Engineer: How does a small helical protein grip a surface that mixes charges, exposed backbone and nonpolar patches, when water already suits the polar groups? The site is on a bacterial nucleoside 2-deoxyribosyltransferase.

The target: MQLYLAARYSRRLELCKYRDELRAMGHVVQATWLDGQHQVSDTGAPLGNEGESLVEDDSSGDKAARLREKFALDDFDEVFDCDMLIAFTEPPRSAPNRGGRHVEMGIALGRGIPVVIVGSRENIFCWLPQVRYFYDWRDVKGWLERIAEDRRVPT

The starting 68-residue minibinder: MSERQLATLRSLKTREERRAYLREVGSQPEFTLMDLIDFRRILRELGALDPSMFRARNQFIRRLGRQQ

Backbone model:
């Protein structure tokens, strides 16, 4: 199954671990923001995990603008083409954020892509009946294994 | 989805046929989330993916969301 992972940028290293676990289970994880290049400074330098907390100028120089456009297109296509989106959410109103993960979830919902949330129902759309809720990551892994086994059982 | 069901889906020619087939197979209690994913994959390959088929108010979408 091709998966997209959405989370606040500060959780990137944690999500890299989850990506590796999913790949070990036989899934394709296509979420290139996890490579650490998608948050850039006004000069186009990668921000790493500090990017979540920085106030950015949205009218940066040409290099930064082209990189942001490229990464936005990549993120959009990866969500657009996935089989399932897994969103790692935060408690409602618990953190400042740029909102990218909410847009990504909205793209998936609008396209009828199955959406799973891990953590909290961060906004009202997390209450849609097609959205699956899990408290923690272990439950998601166990569930993914069960639905894969149900398909492989011969009769 | 069975190989037969996948072959049937690939043989359909119109949006209306594809929407009706999704409603038919999706109403069956054995229709799973993985079947929905397979159905969507085929429609995307055919250039025929219509997101309106998968709206949250559809009974089979709601049923799939409630089952784990």
């Amino acid at each position: 199954m091709q998966l997209y992972l959405a989370a606040r940028y500060s959780r990137r290293l944690e999500l890299c671990k989850y990506r590796d676990e999913l790949r070990a289970m036989g899934h394709v994880v296509q979420a290139t923001w996890l490579d650490g290049q998608h948050q850039v400074s006004d000069t186009g330098a990668p921000l790493g995990n500090e990017g979540e907390s920085l106030v950015e100028d949205d009218s940066s120089g040409d290099k930064a603008a082209r990189l942001r456009e490229k990464f936005a297109l990549d993120d959009f296509d990866e969500v657009f083409d996935c089989d399932m989106l897994i969103a790692f959410t935060e408690p409602p109103r618990s953190a400042p954020n740029r909102g990218g993960r909410h847009v990504e979830m909205g793209i998936a919902l609008g396209r009828g892509i199955p959406v799973v949330i891990v953590g909290s129902r961060e906004n009202i759309f997390c209450w849609l009946p097609q959205v699956r809720y899990f408290y923690d990551w272990r439950d998601v892994k166990g569930w993914l294994e069960r639905i894969a086994e149900d398909r492989r059982v011969p009769t | 989805m069975s190989e037969r069901q996948l072959a049937t889906l690939r043989s359909l020619k119109t949006r209306e046929e594809r929407r009706a087939y999704l409603r038919e197979v999706g109403s069956q209690p054995e229709f799973t989330l993985m079947d929905l994913i397979d159905f969507r994959r085929i429609l995307r390959e055919l250039g025929a993916l219509d997101p309106s088929m998968f709206r949250a108010r559809n009974q089979f979408i709601r049923r799939l969301g409630r089952q784990q």

Analyst: Its third and fourth helices face the site. All structures and binding effects here are computed, not measured, and may be mistaken.

Engineer: Binder L36, in helix 3, has no steady target contact. Is L36A worth pursuing?

Analyst: No, predicted binding is worse, with no reliable pose. The leucine may support the binder's own fold.

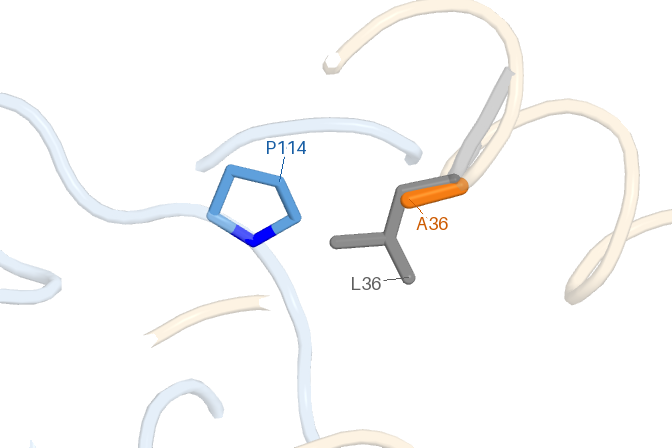
L36A near target P114, with the old side chain gray, the new one orange and target residues blue. Here and below, any dashes link polar atoms that lie close in one sampled model; the text goes by what most predictions agree on, which may be fewer bonds.

Engineer: In helix 3, L33 touches target P114, R132 and W143, and I37 touches D83 and P114. In helix 4, R62 meets target P129. Would L33I/I37F/R62P leave binding unaffected?

Analyst: No, predicted binding drops sharply, and placement becomes uncertain. Proline probably disrupts helix 4, though its effect isn't isolated.

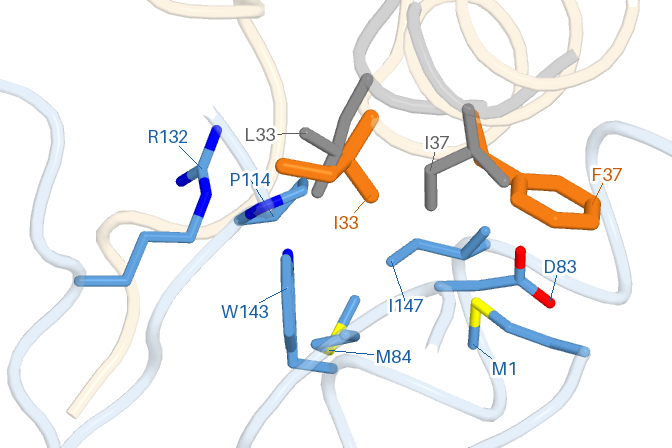
L33I and I37F near target D83, P114 and W143.

Engineer: M34, in helix 3, rests against target M1, I147 and R151. What's M34Q likely to do?

Analyst: Likely diminish binding. No dependable pose emerges, and a polar amide may suit that largely greasy patch poorly.

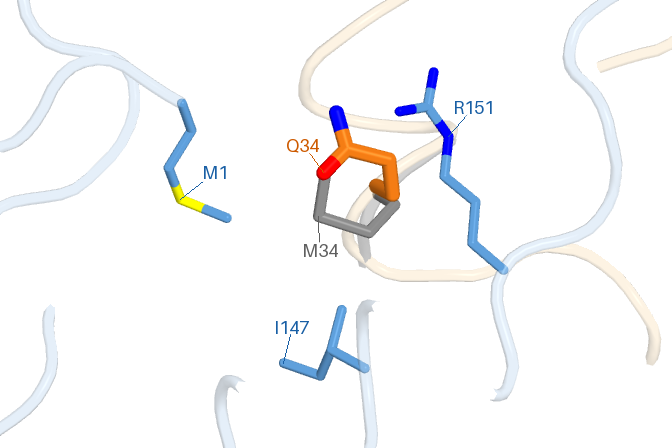
M34Q beside target M1, I147 and R151.

Engineer: L46 in helix 3 lacks steady contact, loop residue L49 grazes target R111, and G65 in helix 4 grazes target P129, Q130 and R132. Does L46Q/L49R/G65R hold the target more firmly?

Analyst: No, far less firmly in the prediction, with no clear pose. The new arginines may repel the target's, or losing the leucines may loosen the fold.

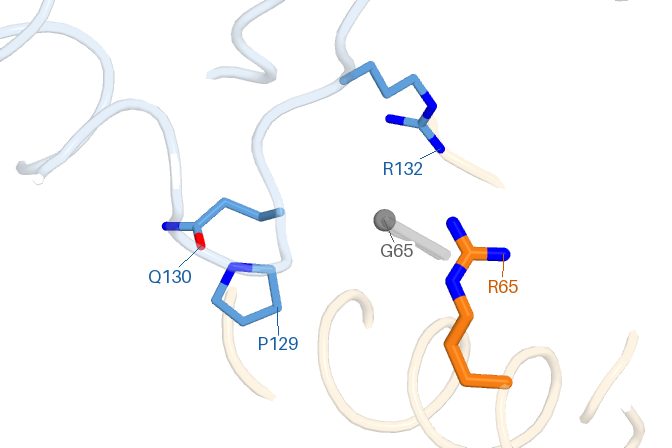
G65R, overlaid on the earlier pose, near target P129, Q130 and R132.

Engineer: R40, in helix 3, hydrogen-bonds to the backbone of target R111 and G112, despite R111's like charge. F54, in helix 4, touches target G112, and I37 meets D83 and P114. Is I37V/R40L/F54L worth pursuing?

Analyst: No, modelled binding is far worse, and the pose is unresolved. Leucine cannot replace arginine's hydrogen bonds, and the other two side chains shrink, so any of the three could contribute.

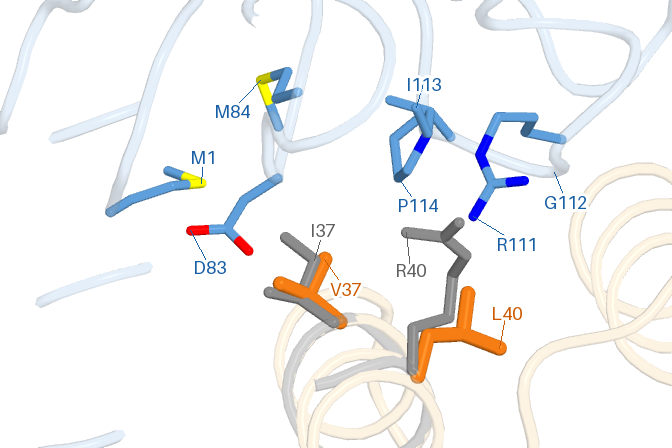
R40L and I37V, overlaid on the earlier pose, near target D83, R111 and G112.

Engineer: I61, in helix 4, lies against target Q130. Would I61F leave binding unaffected?

Analyst: Yes, essentially, by prediction, so it isn't kept. The ring also reaches target P129, and binder A56 meets L128, but binder R40 loses its bond to G112. These changes may cancel.

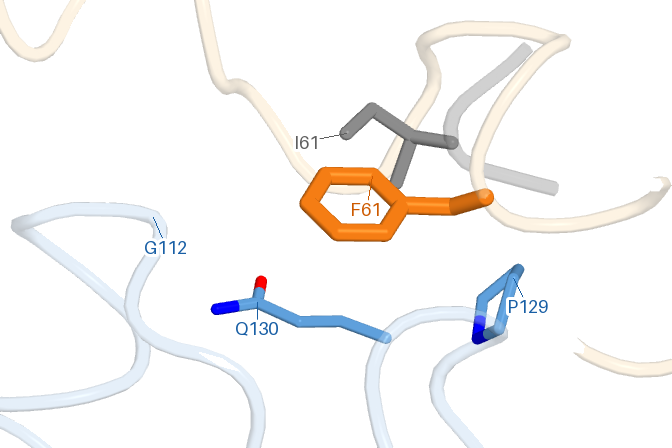
I61F beside target G112, P129 and Q130.

Engineer: Back to M34, against target M1, I147 and R151. What's M34E likely to do?

Analyst: Likely diminish binding greatly, with no trustworthy pose. Taken with glutamine, this suggests that nonpolar contact matters more here than a possible charge pair with R151.

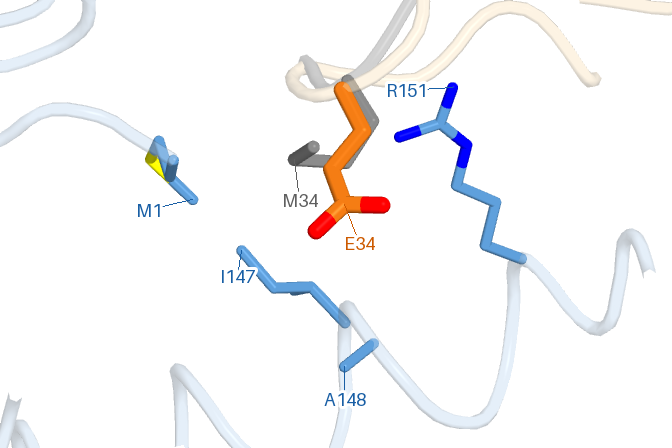
M34E near target M1, I147 and R151.

Engineer: A56, in helix 4, brushes target L128, P129 and Q130. Does A56K give a firmer hold?

Analyst: No, a weaker one is predicted, and the binder's position is uncertain. A long, charged side chain may be hard to accommodate there.

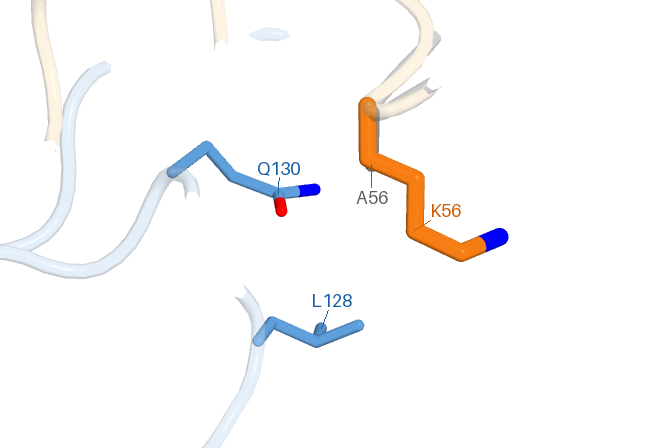
A56K near target L128 and Q130.

Engineer: L64, in helix 4, hydrogen-bonds through its backbone to target R132. Is L64V worth pursuing?

Analyst: Not for binding, which is predicted to be about unchanged, so leucine stays. Valine only skims R132, and binder M34 loses target M1, suggesting that neither interaction is essential.

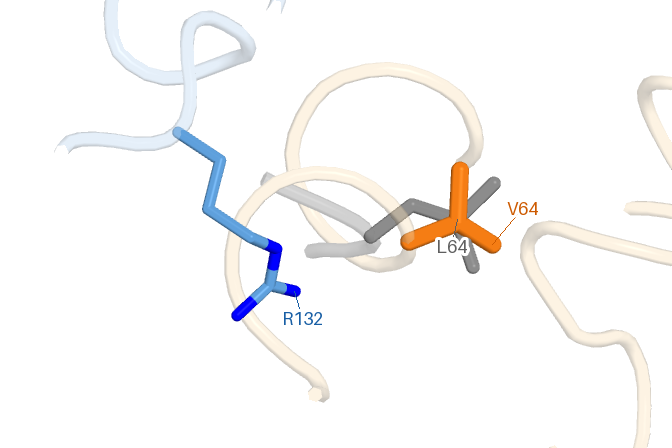
L64V beside target R132.

Engineer: R57, in helix 4, makes no lasting target contact. Would R57F leave binding unaffected?

Analyst: No, predicted binding rises, and this becomes the working design. F57 lies on target G112, where the absence of a side chain plausibly lets a flat ring approach the backbone. Binder T32, R44 and F54 gain packing against target D150, D81 and G110 respectively, while binder R40 loses G112 and P51 loses R111.

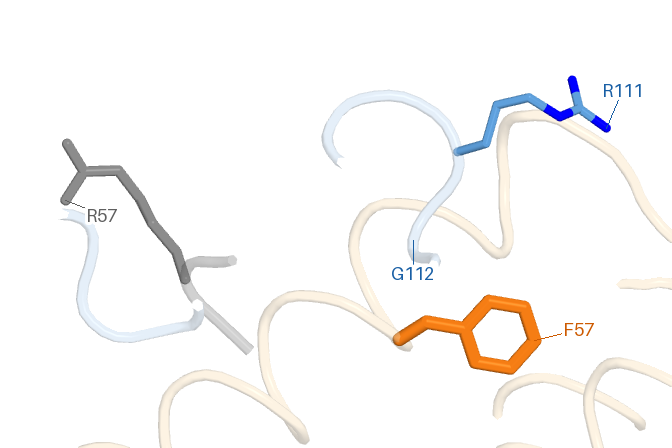
R57F near target R111 and G112, with the old binder overlaid on the new pose.

Engineer: F57 now covers target G112, M34 meets M1, I147 and R151, and the binder's loop residue E30 has no steady partner. What's E30L/M34K/F57L likely to do?

Analyst: Likely diminish binding. L30 finds no partner, K34 and L57 make only glancing contact, and binder D38 loses its salt bridge to target R151. Thinner packing at either position could be responsible, and lysine may also repel R151.

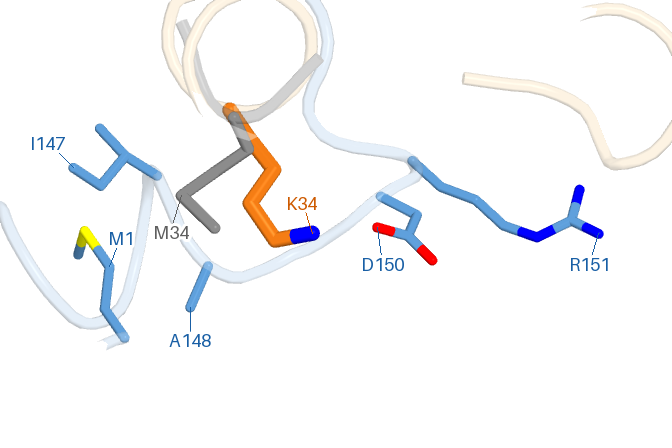
M34K near target I147, D150 and R151.

Engineer: G65 brushes target P129. In the binder's tail, Q67 has no stable contact and Q68 hydrogen-bonds to target R132. Does G65I/Q67E/Q68D bind more firmly than the working design?

Analyst: Yes, far more firmly by prediction, and all three substitutions carry forward. I65 nestles against target Q130, R132 and W143, with a backbone hydrogen bond to R132. D68 forms salt bridges with target R132 and R146, while E67 stays free. Binder R66 gains a bond to target P129's backbone and I61 reaches G112, though L33 loses P114. Added packing and charge pairing probably help, but this variant can't separate them.

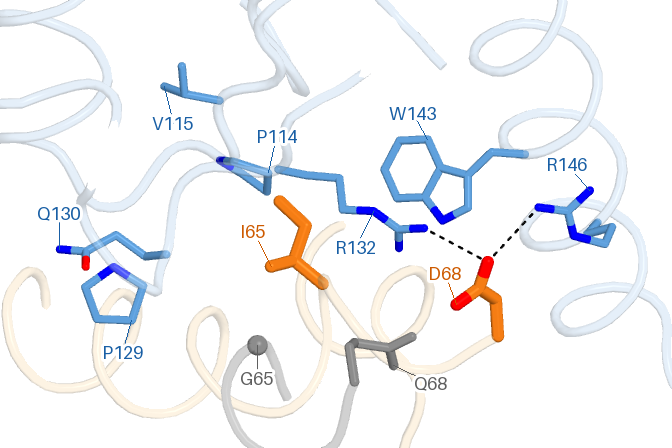
G65I and Q68D near target R132, W143 and R146, with the old binder overlaid on the new pose.

Engineer: Along helix 4, F54 touches target G110 and R111, N58 hydrogen-bonds to target L109's backbone, and I61 touches target G112, P114 and Q130. Is F54Y/N58F/I61F worth pursuing?

Analyst: No, computed binding is far worse, with no settled pose. I61F alone is tolerated in the starting design, so the loss of asparagine's bond or combined crowding may be the cause.

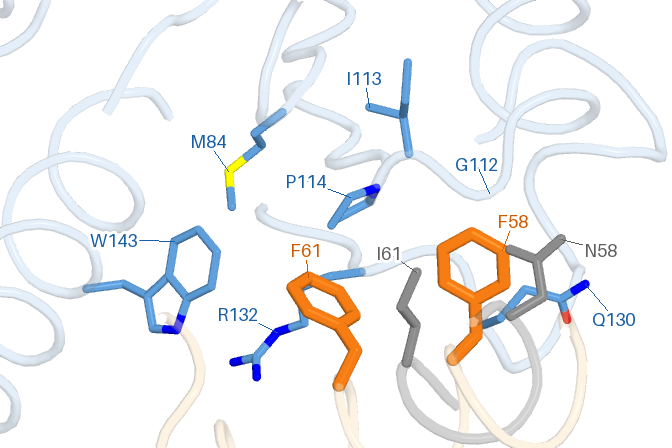
I61F and N58F near target G112, P114 and Q130.

Engineer: The binder's loop residue L49 only grazes target R111. Would L49A leave binding unaffected?

Analyst: No, binding is expected to drop. Alanine grazes R111 too, so the contacts don't explain it.

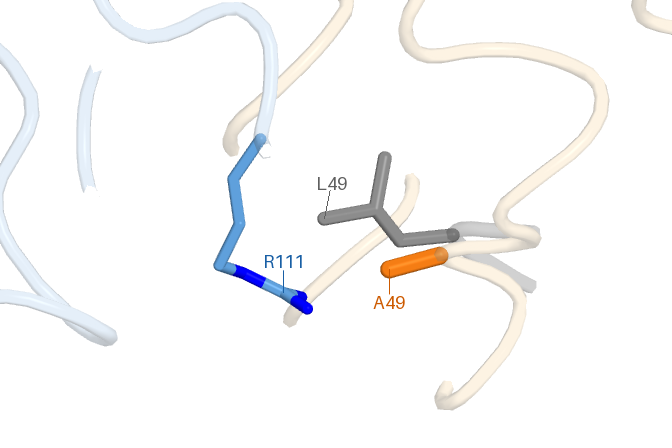
L49A beside target R111.

Engineer: F57 covers target G112, R66 in helix 4 bonds to target P129, and D68 pairs with target R132 and R146. What's F57A/R66I/D68S likely to do?

Analyst: Likely diminish binding severely, leaving no convincing pose. A ring, a hydrogen-bond donor and a negative charge vanish together, and each might matter.

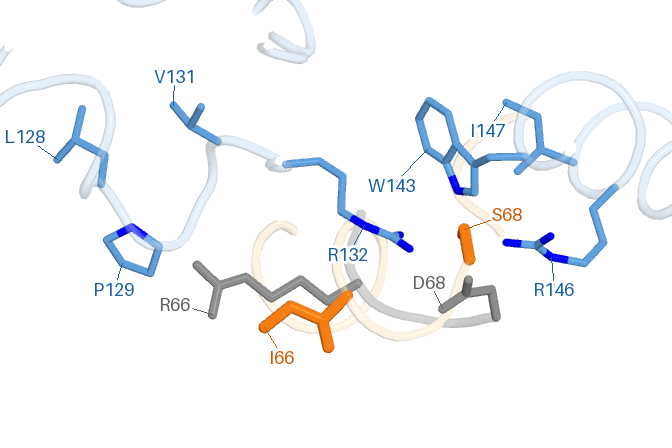
D68S and R66I near target P129, R132 and R146.

Engineer: R44, in helix 3, makes a salt bridge to target D81 and bonds to its backbone. M34 still meets target M1, I147 and R151, and R66 holds P129. Does M34F/R44N/R66F bind more firmly?

Analyst: No, far less firmly in the model. F34 keeps methionine's partners and adds target A148, but N44 merely brushes target R111, and F66 shifts to target R132. Nearby packing also rearranges. The lost polar links seem the likelier cause.

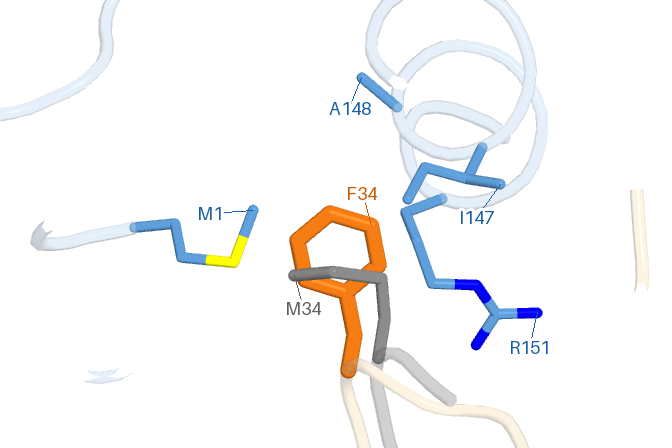
M34F beside target M1, I147, A148 and R151.

Engineer: I65 sits against target Q130, R132 and W143. Is I65D worth pursuing?

Analyst: No, predicted binding is far worse. Aspartate gains a salt bridge to R132 but gives up isoleucine's packing and backbone bond, while binder R66 loses target P129 and I61 loses G112. Nonpolar bulk here apparently seats this end of the helix better than a charge pair does.

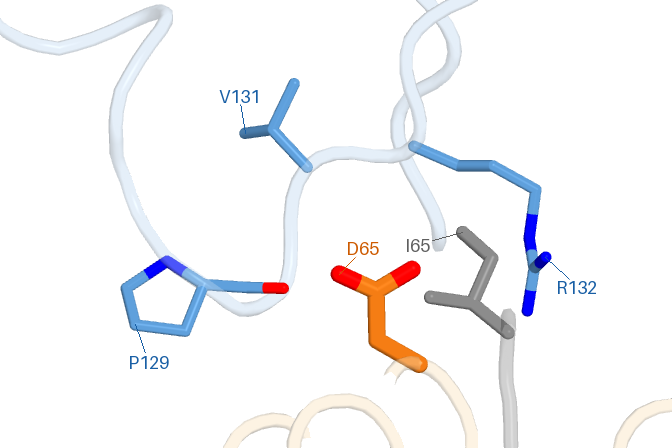
I65D near target P129, V131 and R132, with the old binder overlaid on the new pose.

Engineer: Which design comes out best overall?

Analyst: The one carrying R57F/G65I/Q67E/Q68D, predicted to bind far better than the start, with a confidently modelled interface: MSERQLATLRSLKTREERRAYLREVGSQPEFTLMDLIDFRRILRELGALDPSMFRAFNQFIRRLIRED

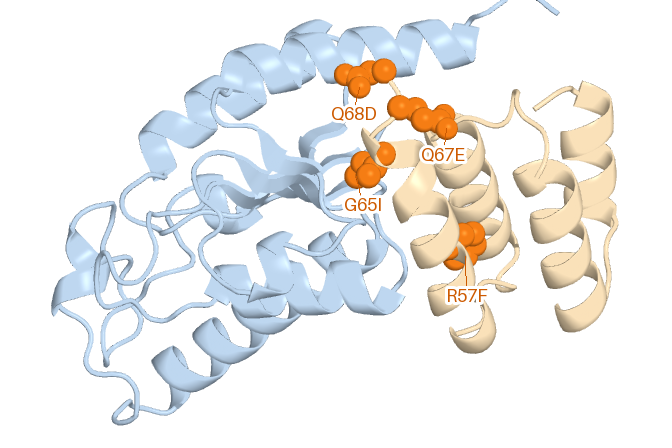
The final complex, with the target pale blue, the binder pale orange and side chains that differ from the start as orange spheres.

Engineer: What does this target want from a binder?

Analyst: On helix 3, the predictions favor nonpolar M34 against target M1 and I147, with L33 on target W143 and I37 on P114. Binder D38, R41 and R44 pair with target R151, D83 and D81 respectively, and R40 bonds to target backbone, though none of these charged residues is tested alone.

On helix 4 and the tail, they favor an aromatic ring at 57 over target G112, a hydrophobic side chain at 65 against W143, and probably an acid at 68 near R132 and R146. The best design also keeps N58 and R66 as donors to target backbone.

They disfavor polar or charged residues at 34, aspartate at 65, lysine at 56 and probably proline within helix 4. They also argue against trimming binder L36 or L49 to alanine, however little those leucines touch the target.